# Editing an antibody Fv against a bacterial endonuclease

The surface this antibody covers is a stretch of beta strand with exposed backbone, flanked by helices, several lysines and a glycine-rich tail. It belongs to an endonuclease, or one domain of it, from candidate-phyla bacteria. All structures and binding outcomes here are in silico predictions, not measurements.

Target: MYYVYILRSGSNNKYYIGYTSDLNQRIKSHNSGRNKSTKVGIPWKVVHNEQFEDKKSAWLREKQIKDYKGGEAFKKLINGGVA

Starting Fv: VH: EVQLLESGGGLVQPGGSLRLSCAASGFTFSDYSMNWVRQAPGKGLEWVSSIQAYSGYAYYADSLKGRFTISRDNSKNTLYLQMNSLRAEDTAVYYCARQERQSFDIWGQGTLVTVSS VL: QSVLTQPPSASGTPGQRVTISCTGTSSDILIYNYLSWYQQLPGTAPKLLIYGDNERPSGVPNRFSGSKSGTSASLAISGLRSEDFADYYCGTWDNILNRWVFGGGTRLEIK

Predicted structure:
Amino acid sequence: MYYVYILRSGSNNKYYIGYTSDLNQRIKSHNSGRNKSTKVGIPWKVVHNEQFEDKKSAWLREKQIKDYKGGEAFKKLINGGVA
Amino acid sequence: EVQLLESGGGLVQPGGSLRLSCAASGFTFSDYSMNWVRQAPGKGLEWVSSIQAYSGYAYYADSLKGRFTISRDNSKNTLYLQMNSLRAEDTAVYYCARQERQSFDIWGQGTLVTVSS
Amino acid sequence: QSVLTQPPSASGTPGQRVTISCTGTSSDILIYNYLSWYQQLPGTAPKLLIYGDNERPSGVPNRFSGSKSGTSASLAISGLRSEDFADYYCGTWDNILNRWVFGGGTRLEIK
């Protein structure tokens, strides 16, 4: 089982997009400072996740979400639709 | 206006089955993860099941022991809950809820399921 | 299943401020996930009051406010009114168990 996830930083309000086989462990890792790309943004909270049966589907979805480049499709995911 | 309307509740004997429907209107249904939440008489809210918007992946409360199946038909703007092997403890009002911003921002008015001999 | 703990009741008089607590039994659930609050008036469906720990949806008066620190969260209702008689639930996503969880609810009485 694989997860594509989006985190929001509580300190700088930036977003992080990733995928993992263990969402809880990965979130704890980001918040413990063991991941170089995310340690400046601690604390991190989950704003979105999607679950997939296989790694390739999760990887392709992560790439697709990154390709939104913070546009309307991305805002839809993190807000569940703009009012 | 954004609306959710549940239907399909009723009286059923233990071991029986029901299928609940939730008709959605006023928003792009396929963009939203959808949920069922139930409330037994005099009790609190209990989450039942979710189905994700993009992946279609479904989550279930452990208490269901595989007896319920959530599904959606995006072409009909409808969410479903197939309930099998019903028990007295499944007696509740069943709400349909839209998920937004890790919260349930729109709720239906609920449909009552009564499981009784 | 009491992952989120709320007092079963609270009370106040019109015009006063009341707070309702929601405490996570695991230190991680409220730290890594956003919390929401729901109001359920007698005989009605729940309604979203607070999302994202402390954000109000359109149409919710600013006398409702949320806060969260560590393993604990609070809903504050200022300027209490008779129509605030309701049950109040906190809710969040549990990343360990991959499920939504609600607190047991708090019945707010207006005296």
């Amino acid at each position: 089982m694989y997860y594509v996830y989006i985190l929001r930083s509580g300190s700088n309000n930036k977003y992080y997009i990733g995928y993992t086989s263990d969402l809880n462990q990965r979130i704890k890792s980001h918040n413990s400072g063991r991941n170089k790309s995310t340690k400046v943004g601690i604390p991190w909270k989950v704003v979105h996740n999607e679950q997939f049966e296989d790694k390739k589907s999760a990887w392709l979805r992560e790439k697709q979400i990154k390709d939104y480049k913070g546009g309307e499709a991305f805002k839809k995911l993190i807000n569940g639709g703009v009012a | 206006e954004v609306q959710l309307l549940e239907s399909g509740g009723g009286l059923v004997q233990p071991g029986g089955s029901l299928r609940l429907s939730c008709a959605a209107s006023g928003f792009t249904f396929s963009d939203y993860s959808m949920n069922w939440v139930r409330q037994a008489p005099g009790k609190g809210l209990e989450w039942v099941s979710s189905i994700q918007a993009y992946s279609g992946y479904a989550y279930y409360a452990d208490s269901l022991k595989g007896r319920f199946t959530i599904s959606r038909d995006n072409s009909k703007n409808t969410l479903y809950l197939q309930m099998n092997s019903l028990r007295a403890e499944d007696t509740a009002v069943y709400y349909c809820a839209r998920q937004e911003r890790q919260s349930f921002d729109i709720w239906g008015q609920g449909t009552l399921v009564t499981v009784s001999s | 299943q009491s992952v989120l703990t709320q007092p079963p009741s609270a009370s106040g008089t019109p015009g006063q401020r009341v707070t309702i607590s929601c405490t996570g039994t695991s230190s991680d659930i409220l730290i890594y996930n956003y919390l929401s609050w729901y109001q359920q008036l007698p005989g009605t469906a729940p309604k979203l009051l607070i999302y994202g720990d402390n954000e109000r949806p359109s149409g919710v008066p600013n006398r409702f406010s949320g806060s969260k620190s560590g393993t604990s969260a609070s809903l504050a209702i200022s300027g209490l009114r008779s129509e605030d008689f309701a049950d109040y639930y906190c809710g969040t996503w549990d990343n360990i168990l991959n499920r939504w969880v609600f607190g047991g609810g708090t019945r707010l009485e207006i005296k």

Numbering is sequential along each chain, not an antibody scheme. Binder residues are marked VH or VL; unmarked residues are the target's. Each candidate is built on the current lead, initially the starting Fv, and compared with it.

## Arginine in place of VL Asp53, serine in place of VL Asn98

The VL Arg53/Ser98 variant's predicted affinity falls sharply. In the current lead, VL Asp53 forms a salt bridge with Lys45, and VL Asn98 hydrogen-bonds to Tyr3. Arginine could repel the lysine and serine may fall short of the tyrosine, but the candidate cannot be placed reliably, so neither explanation can be checked. Both edits are dropped.

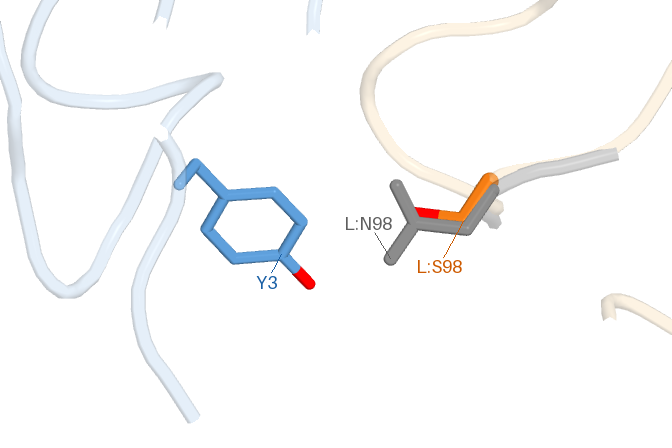
Serine (orange) in place of VL Asn98 (gray), overlaid on the earlier pose, with target Tyr3 (blue). Dashes in these pictures mark polar contacts in a single prediction; a bond that most other predictions lack is treated as absent in the text.

## Valine in place of VL Tyr32, tryptophan in place of VL Tyr34

Should the binder carry VL Val32/Trp34, its affinity is expected to fall steeply. VL Tyr32 lies against Ile27, Lys28 and Asn31 and pairs its backbone with that of Val46, while VL Tyr34 covers Lys45 and Val47. No trustworthy pose emerges; shrinking one side chain while enlarging the other may spoil the fit. Neither edit is kept.

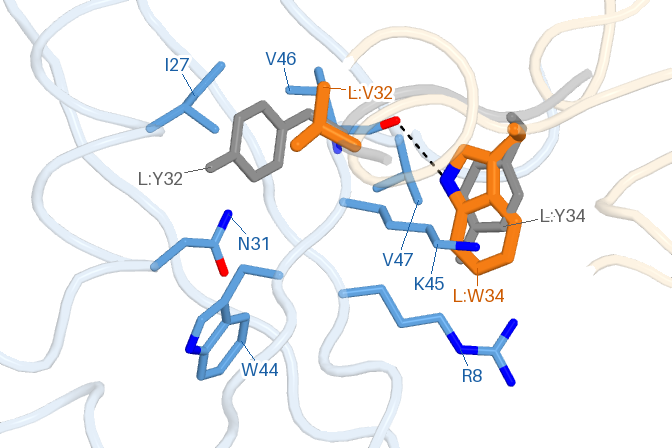
Valine and tryptophan in place of VL Tyr32 and VL Tyr34, with Ile27, Asn31, Lys45, Val46 and Val47.

## Aspartate in place of VH Gln102, phenylalanine in place of VL Tyr34

The computed binding outlook for VH Asp102 with VL Phe34 is strongly negative. Both original residues touch Val47. Burying a charge beside this hydrophobic side chain could be costly, but the new pose is uncertain and the edits cannot be separated. The current lead stands.

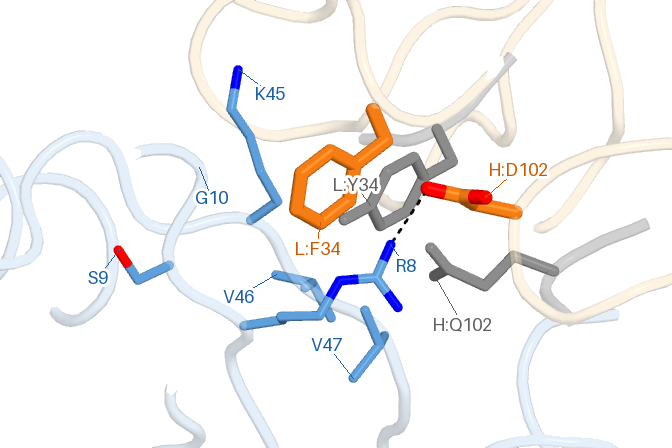
Aspartate in place of VH Gln102 and phenylalanine in place of VL Tyr34, with Arg8, Lys45, Val46 and Val47.

## Leucine in place of VH Tyr32, glycine in place of VH Glu100

The VH Leu32/Gly100 variant's predicted affinity increases. Leucine still rests on Gly80 but loses tyrosine's hydrogen bond to that backbone. Glycine only grazes Asn79, where glutamate sat closely. Elsewhere, VH Arg101 gains contact with Val82, and VH Tyr59 loses its bond to Asn49. Less bulk or charge may suit the target's tail. Both edits are carried forward.

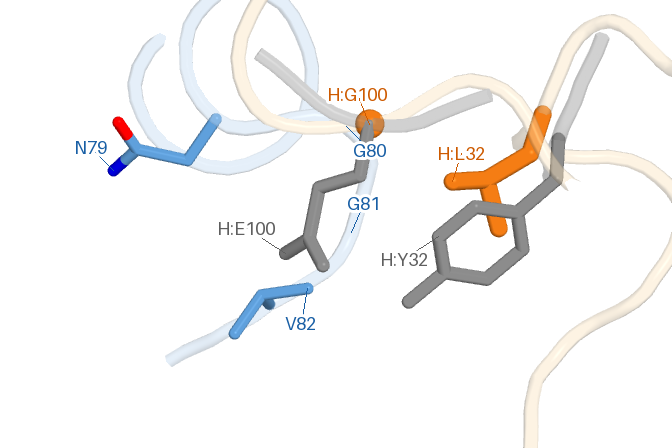
Leucine in place of VH Tyr32 and glycine in place of VH Glu100, with Asn79 through Val82.

## Arginine in place of VL Ile31

Should the binder carry VL Arg31, its affinity is predicted to hold steady. Either side chain merely brushes Lys45, which suggests a peripheral position, although some contacts shift elsewhere. Isoleucine stays.

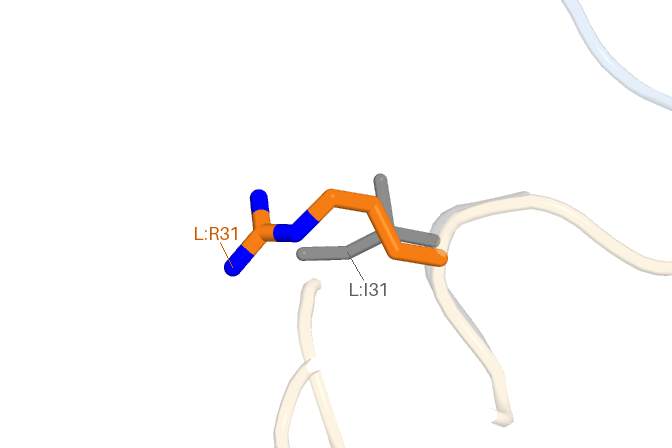
Arginine in place of VL Ile31, with no target residue near enough to draw.

## Lysine in place of VH Gly100

For VH Lys100, the modelled binding outlook is negative. Lysine skims Asn79, Gly81 and Ala83 without finding a firm partner, and VH Arg101 loses contact with Val82. A long, charged side chain may disturb the tail. Glycine remains.

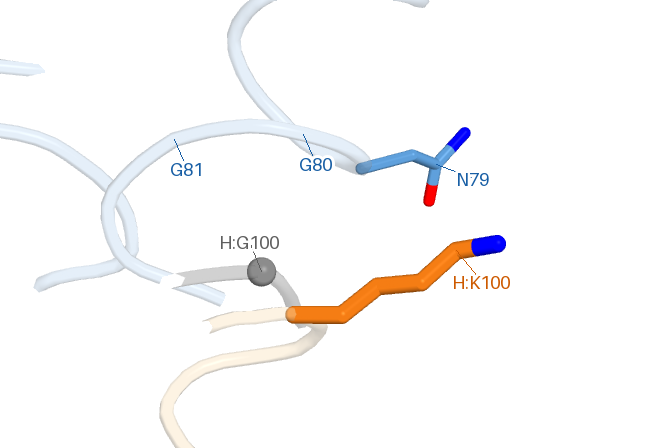
Lysine in place of VH Gly100, with Asn79, Gly80 and Gly81.

## Glutamine in place of VH Tyr59

The VH Gln59 variant's computed affinity increases. Glutamine preserves the hydrogen bond to Gln51 without the ring's packing, while VH Gln52 settles against Gln51 and VL Asn98 against Tyr3. The slimmer side chain may leave room for those contacts. This candidate becomes the current lead.

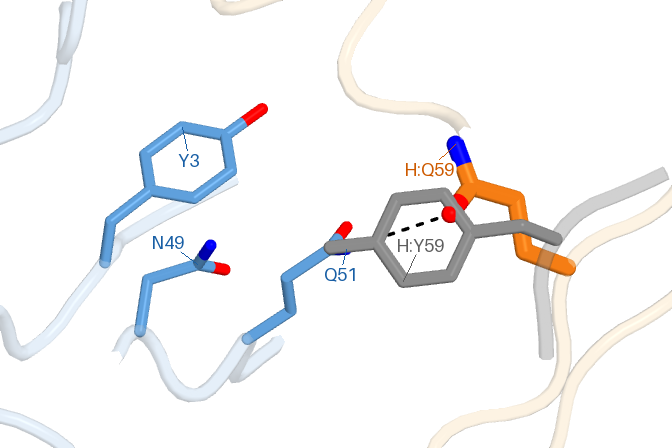
Glutamine in place of VH Tyr59, with Tyr3, Asn49 and Gln51.

## Leucine in place of VH Asp31, glutamate in place of VH Ser55

Should the binder carry VH Leu31/Glu55, its affinity is expected to fall. Leucine cannot keep aspartate's salt bridge with Lys76. Glutamate gives up serine's hydrogen bond to the Gln51 backbone and most of its contact with Phe52, and VH Gln52 loses its bond to the Asn49 backbone. Either edit could be responsible, and both are discarded.

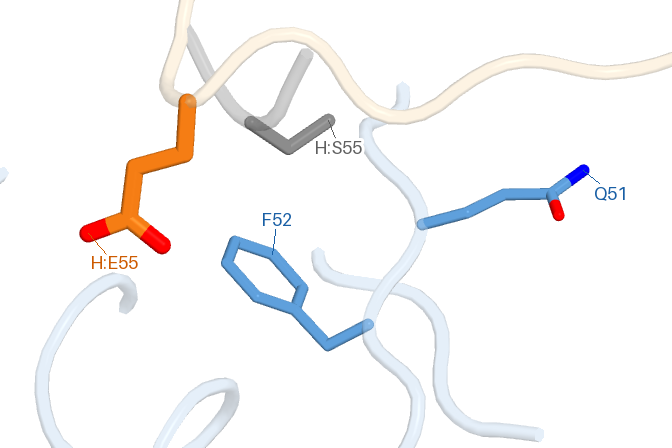
Glutamate in place of VH Ser55, with Gln51 and Phe52.

## Isoleucine in place of VH Gln52, phenylalanine in place of VH Gln102

The predicted binding outlook for VH Ile52/Phe102 is strongly negative. In the current lead, VH Gln52 hydrogen-bonds to the backbone at Asn49 and Gln51, and VH Gln102 does so at Val47 and Ile78. The replacements still touch the strand but make none of these bonds. Hydrophobic side chains probably shield those backbone groups from water without offering them a partner. Neither edit is kept.

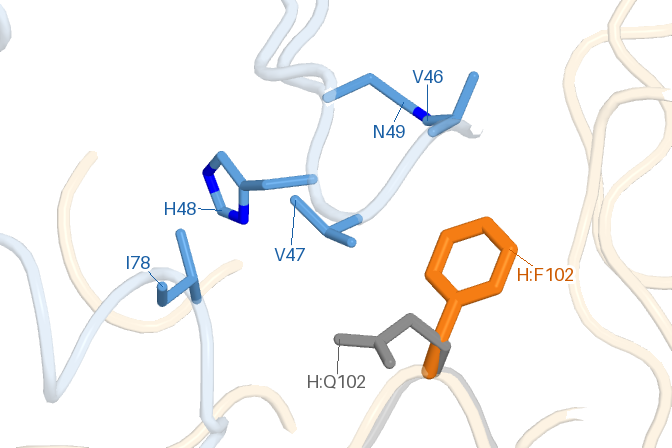
Phenylalanine in place of VH Gln102, with Val46 through Asn49 and Ile78.

## Glutamate in place of VL Asp28, lysine in place of VL Ile31

The VL Glu28/Lys31 variant's modelled affinity is maintained. Glutamate preserves the salt bridge with Lys28, and lysine, like isoleucine, scarcely reaches Lys45. The flexible Lys28 appears to accommodate either acid. The current lead is unchanged.

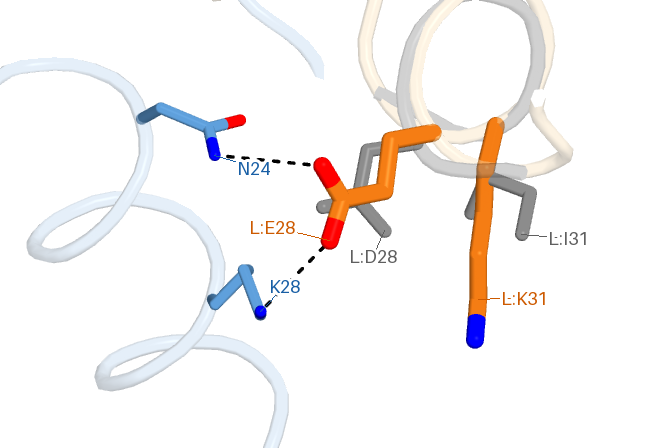
Glutamate in place of VL Asp28 and lysine in place of VL Ile31, with Asn24 and Lys28.

## Glutamate in place of VL Tyr34

Should the binder carry VL Glu34, its affinity is predicted to stay about level. Tyrosine spans Lys45 through Val47, whereas glutamate meets only Val47, and VH Gln102 loses both backbone bonds. VH Arg101 may compensate: it gains contact with Val47 and a hydrogen bond to Asn79, though it also nears the like-charged Arg8. Tyrosine stays.

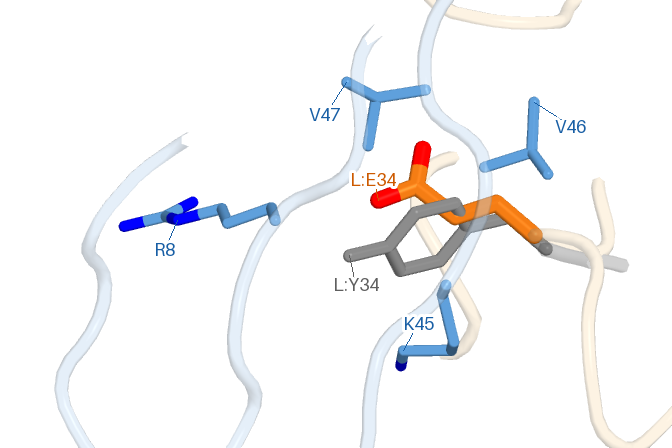
Glutamate in place of VL Tyr34, with Arg8 and Lys45 through Val47.

## Glycine in place of VH Ser55, aspartate in place of VL Asn95

For VH Gly55 with VL Asp95, the computed binding outlook is neutral. Glycine loses serine's contacts with Gln51 and Phe52, and VH Gln52 releases the Asn49 backbone. Aspartate stays against Leu23 and Asn24 and adds a hydrogen bond to the latter, so gains may offset losses. Neither edit is adopted.

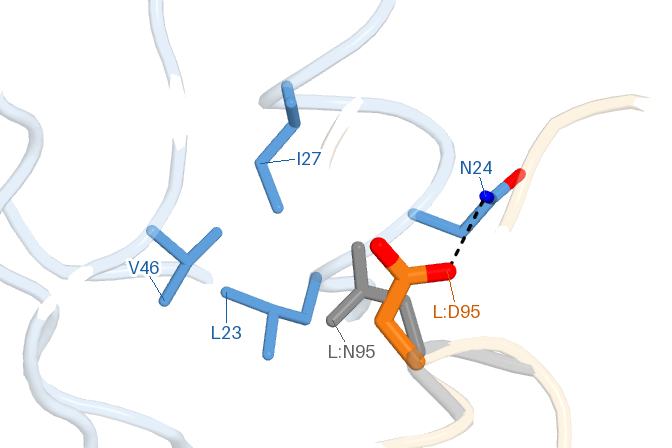
Aspartate in place of VL Asn95, with Leu23, Asn24, Ile27 and Val46.

## Glutamine in place of VH Leu32, leucine in place of VH Gln59

The VH Gln32/Leu59 variant's predicted affinity is about the same. VH Gln32 trades packing against Gly80 for a hydrogen bond to its backbone, while VH Leu59 trades a hydrogen bond to Gln51 for packing. The effects may cancel, or both may be small. The current lead stands.

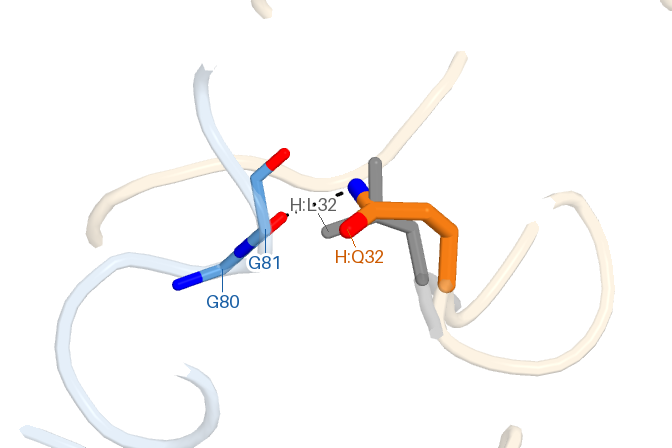
Glutamine in place of VH Leu32, with Gly80 and Gly81.

## Asparagine in place of VH Leu32, tyrosine in place of VL Asn95

Should the binder carry VH Asn32 and VL Tyr95, its affinity is expected to rise. VH Asn32 replaces leucine's packing with a hydrogen bond to the Gly80 backbone. Where VL Asn95 touched Leu23 and Asn24, tyrosine covers Asn24 and Ile27; VL Trp93 picks up Leu23, and VL Ile96 leaves Asn24. Fuller coverage of this helix may help, although neither edit is tested alone. Both are carried forward.

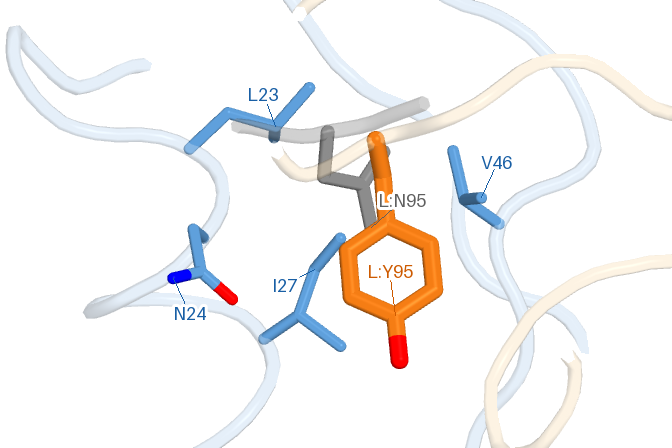
Tyrosine in place of VL Asn95, with Leu23, Asn24, Ile27 and Val46.

## Asparagine in place of VH Gln102

The modelled binding outlook for VH Asn102 is neutral. The shorter amide still rests on Val47 but moves its hydrogen bond from that residue's backbone to Val46's, apparently a fair exchange. VH Arg101 also gains a backbone bond with Asn79. Glutamine stays.

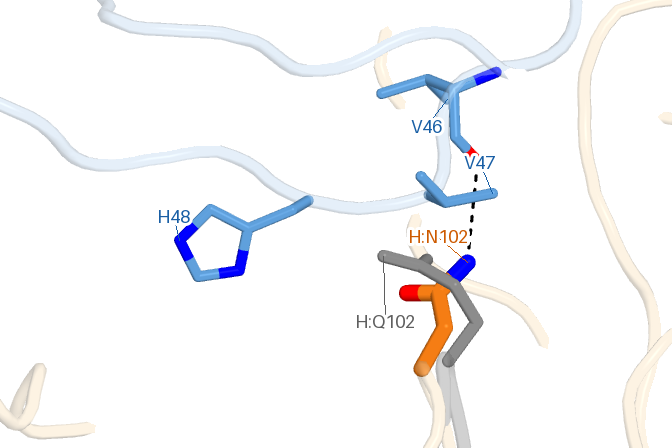
Asparagine in place of VH Gln102, with Val46, Val47 and His48.

## The final design and what the target wants

The best design has asparagine in place of VH Tyr32, glutamine in place of VH Tyr59, glycine in place of VH Glu100 and tyrosine in place of VL Asn95. It is predicted to bind far better than the starting Fv, with a confidently modelled interface.

Final Fv: VH: EVQLLESGGGLVQPGGSLRLSCAASGFTFSDNSMNWVRQAPGKGLEWVSSIQAYSGYAQYADSLKGRFTISRDNSKNTLYLQMNSLRAEDTAVYYCARQGRQSFDIWGQGTLVTVSS VL: QSVLTQPPSASGTPGQRVTISCTGTSSDILIYNYLSWYQQLPGTAPKLLIYGDNERPSGVPNRFSGSKSGTSASLAISGLRSEDFADYYCGTWDYILNRWVFGGGTRLEIK

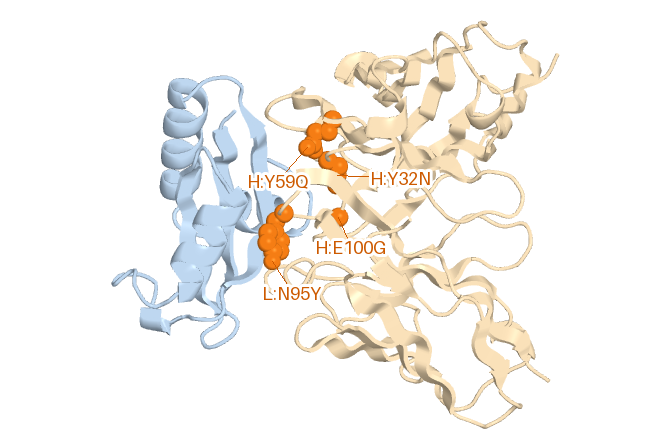
The final complex, with the target pale blue, the binder pale orange and side chains that differ from the start as orange spheres.

Along the strand, the predictions favor amides at VH 52 and VH 102 that can hydrogen-bond to exposed backbone, and glutamine over tyrosine at VH 59. Beside the tail, they favor glycine at VH 100. Against the helix bearing Ile27, they favor the aromatic rings of VL Tyr32 and VL Tyr95, the latter together with VH Asn32 at the tail. They also support keeping acids at VH 31, VL 28 and VL 53, opposite Lys76, Lys28 and Lys45. VL 31 tolerates basic residues, and VL 34 tolerates glutamate.

The predictions disfavor lysine at VH 100. Less certainly, because the evidence comes from paired edits, they argue against hydrophobic replacements for the backbone-binding amides, aspartate at VH 102, a small side chain at VL 32, and removing or reversing the charges that pair with the target's lysines.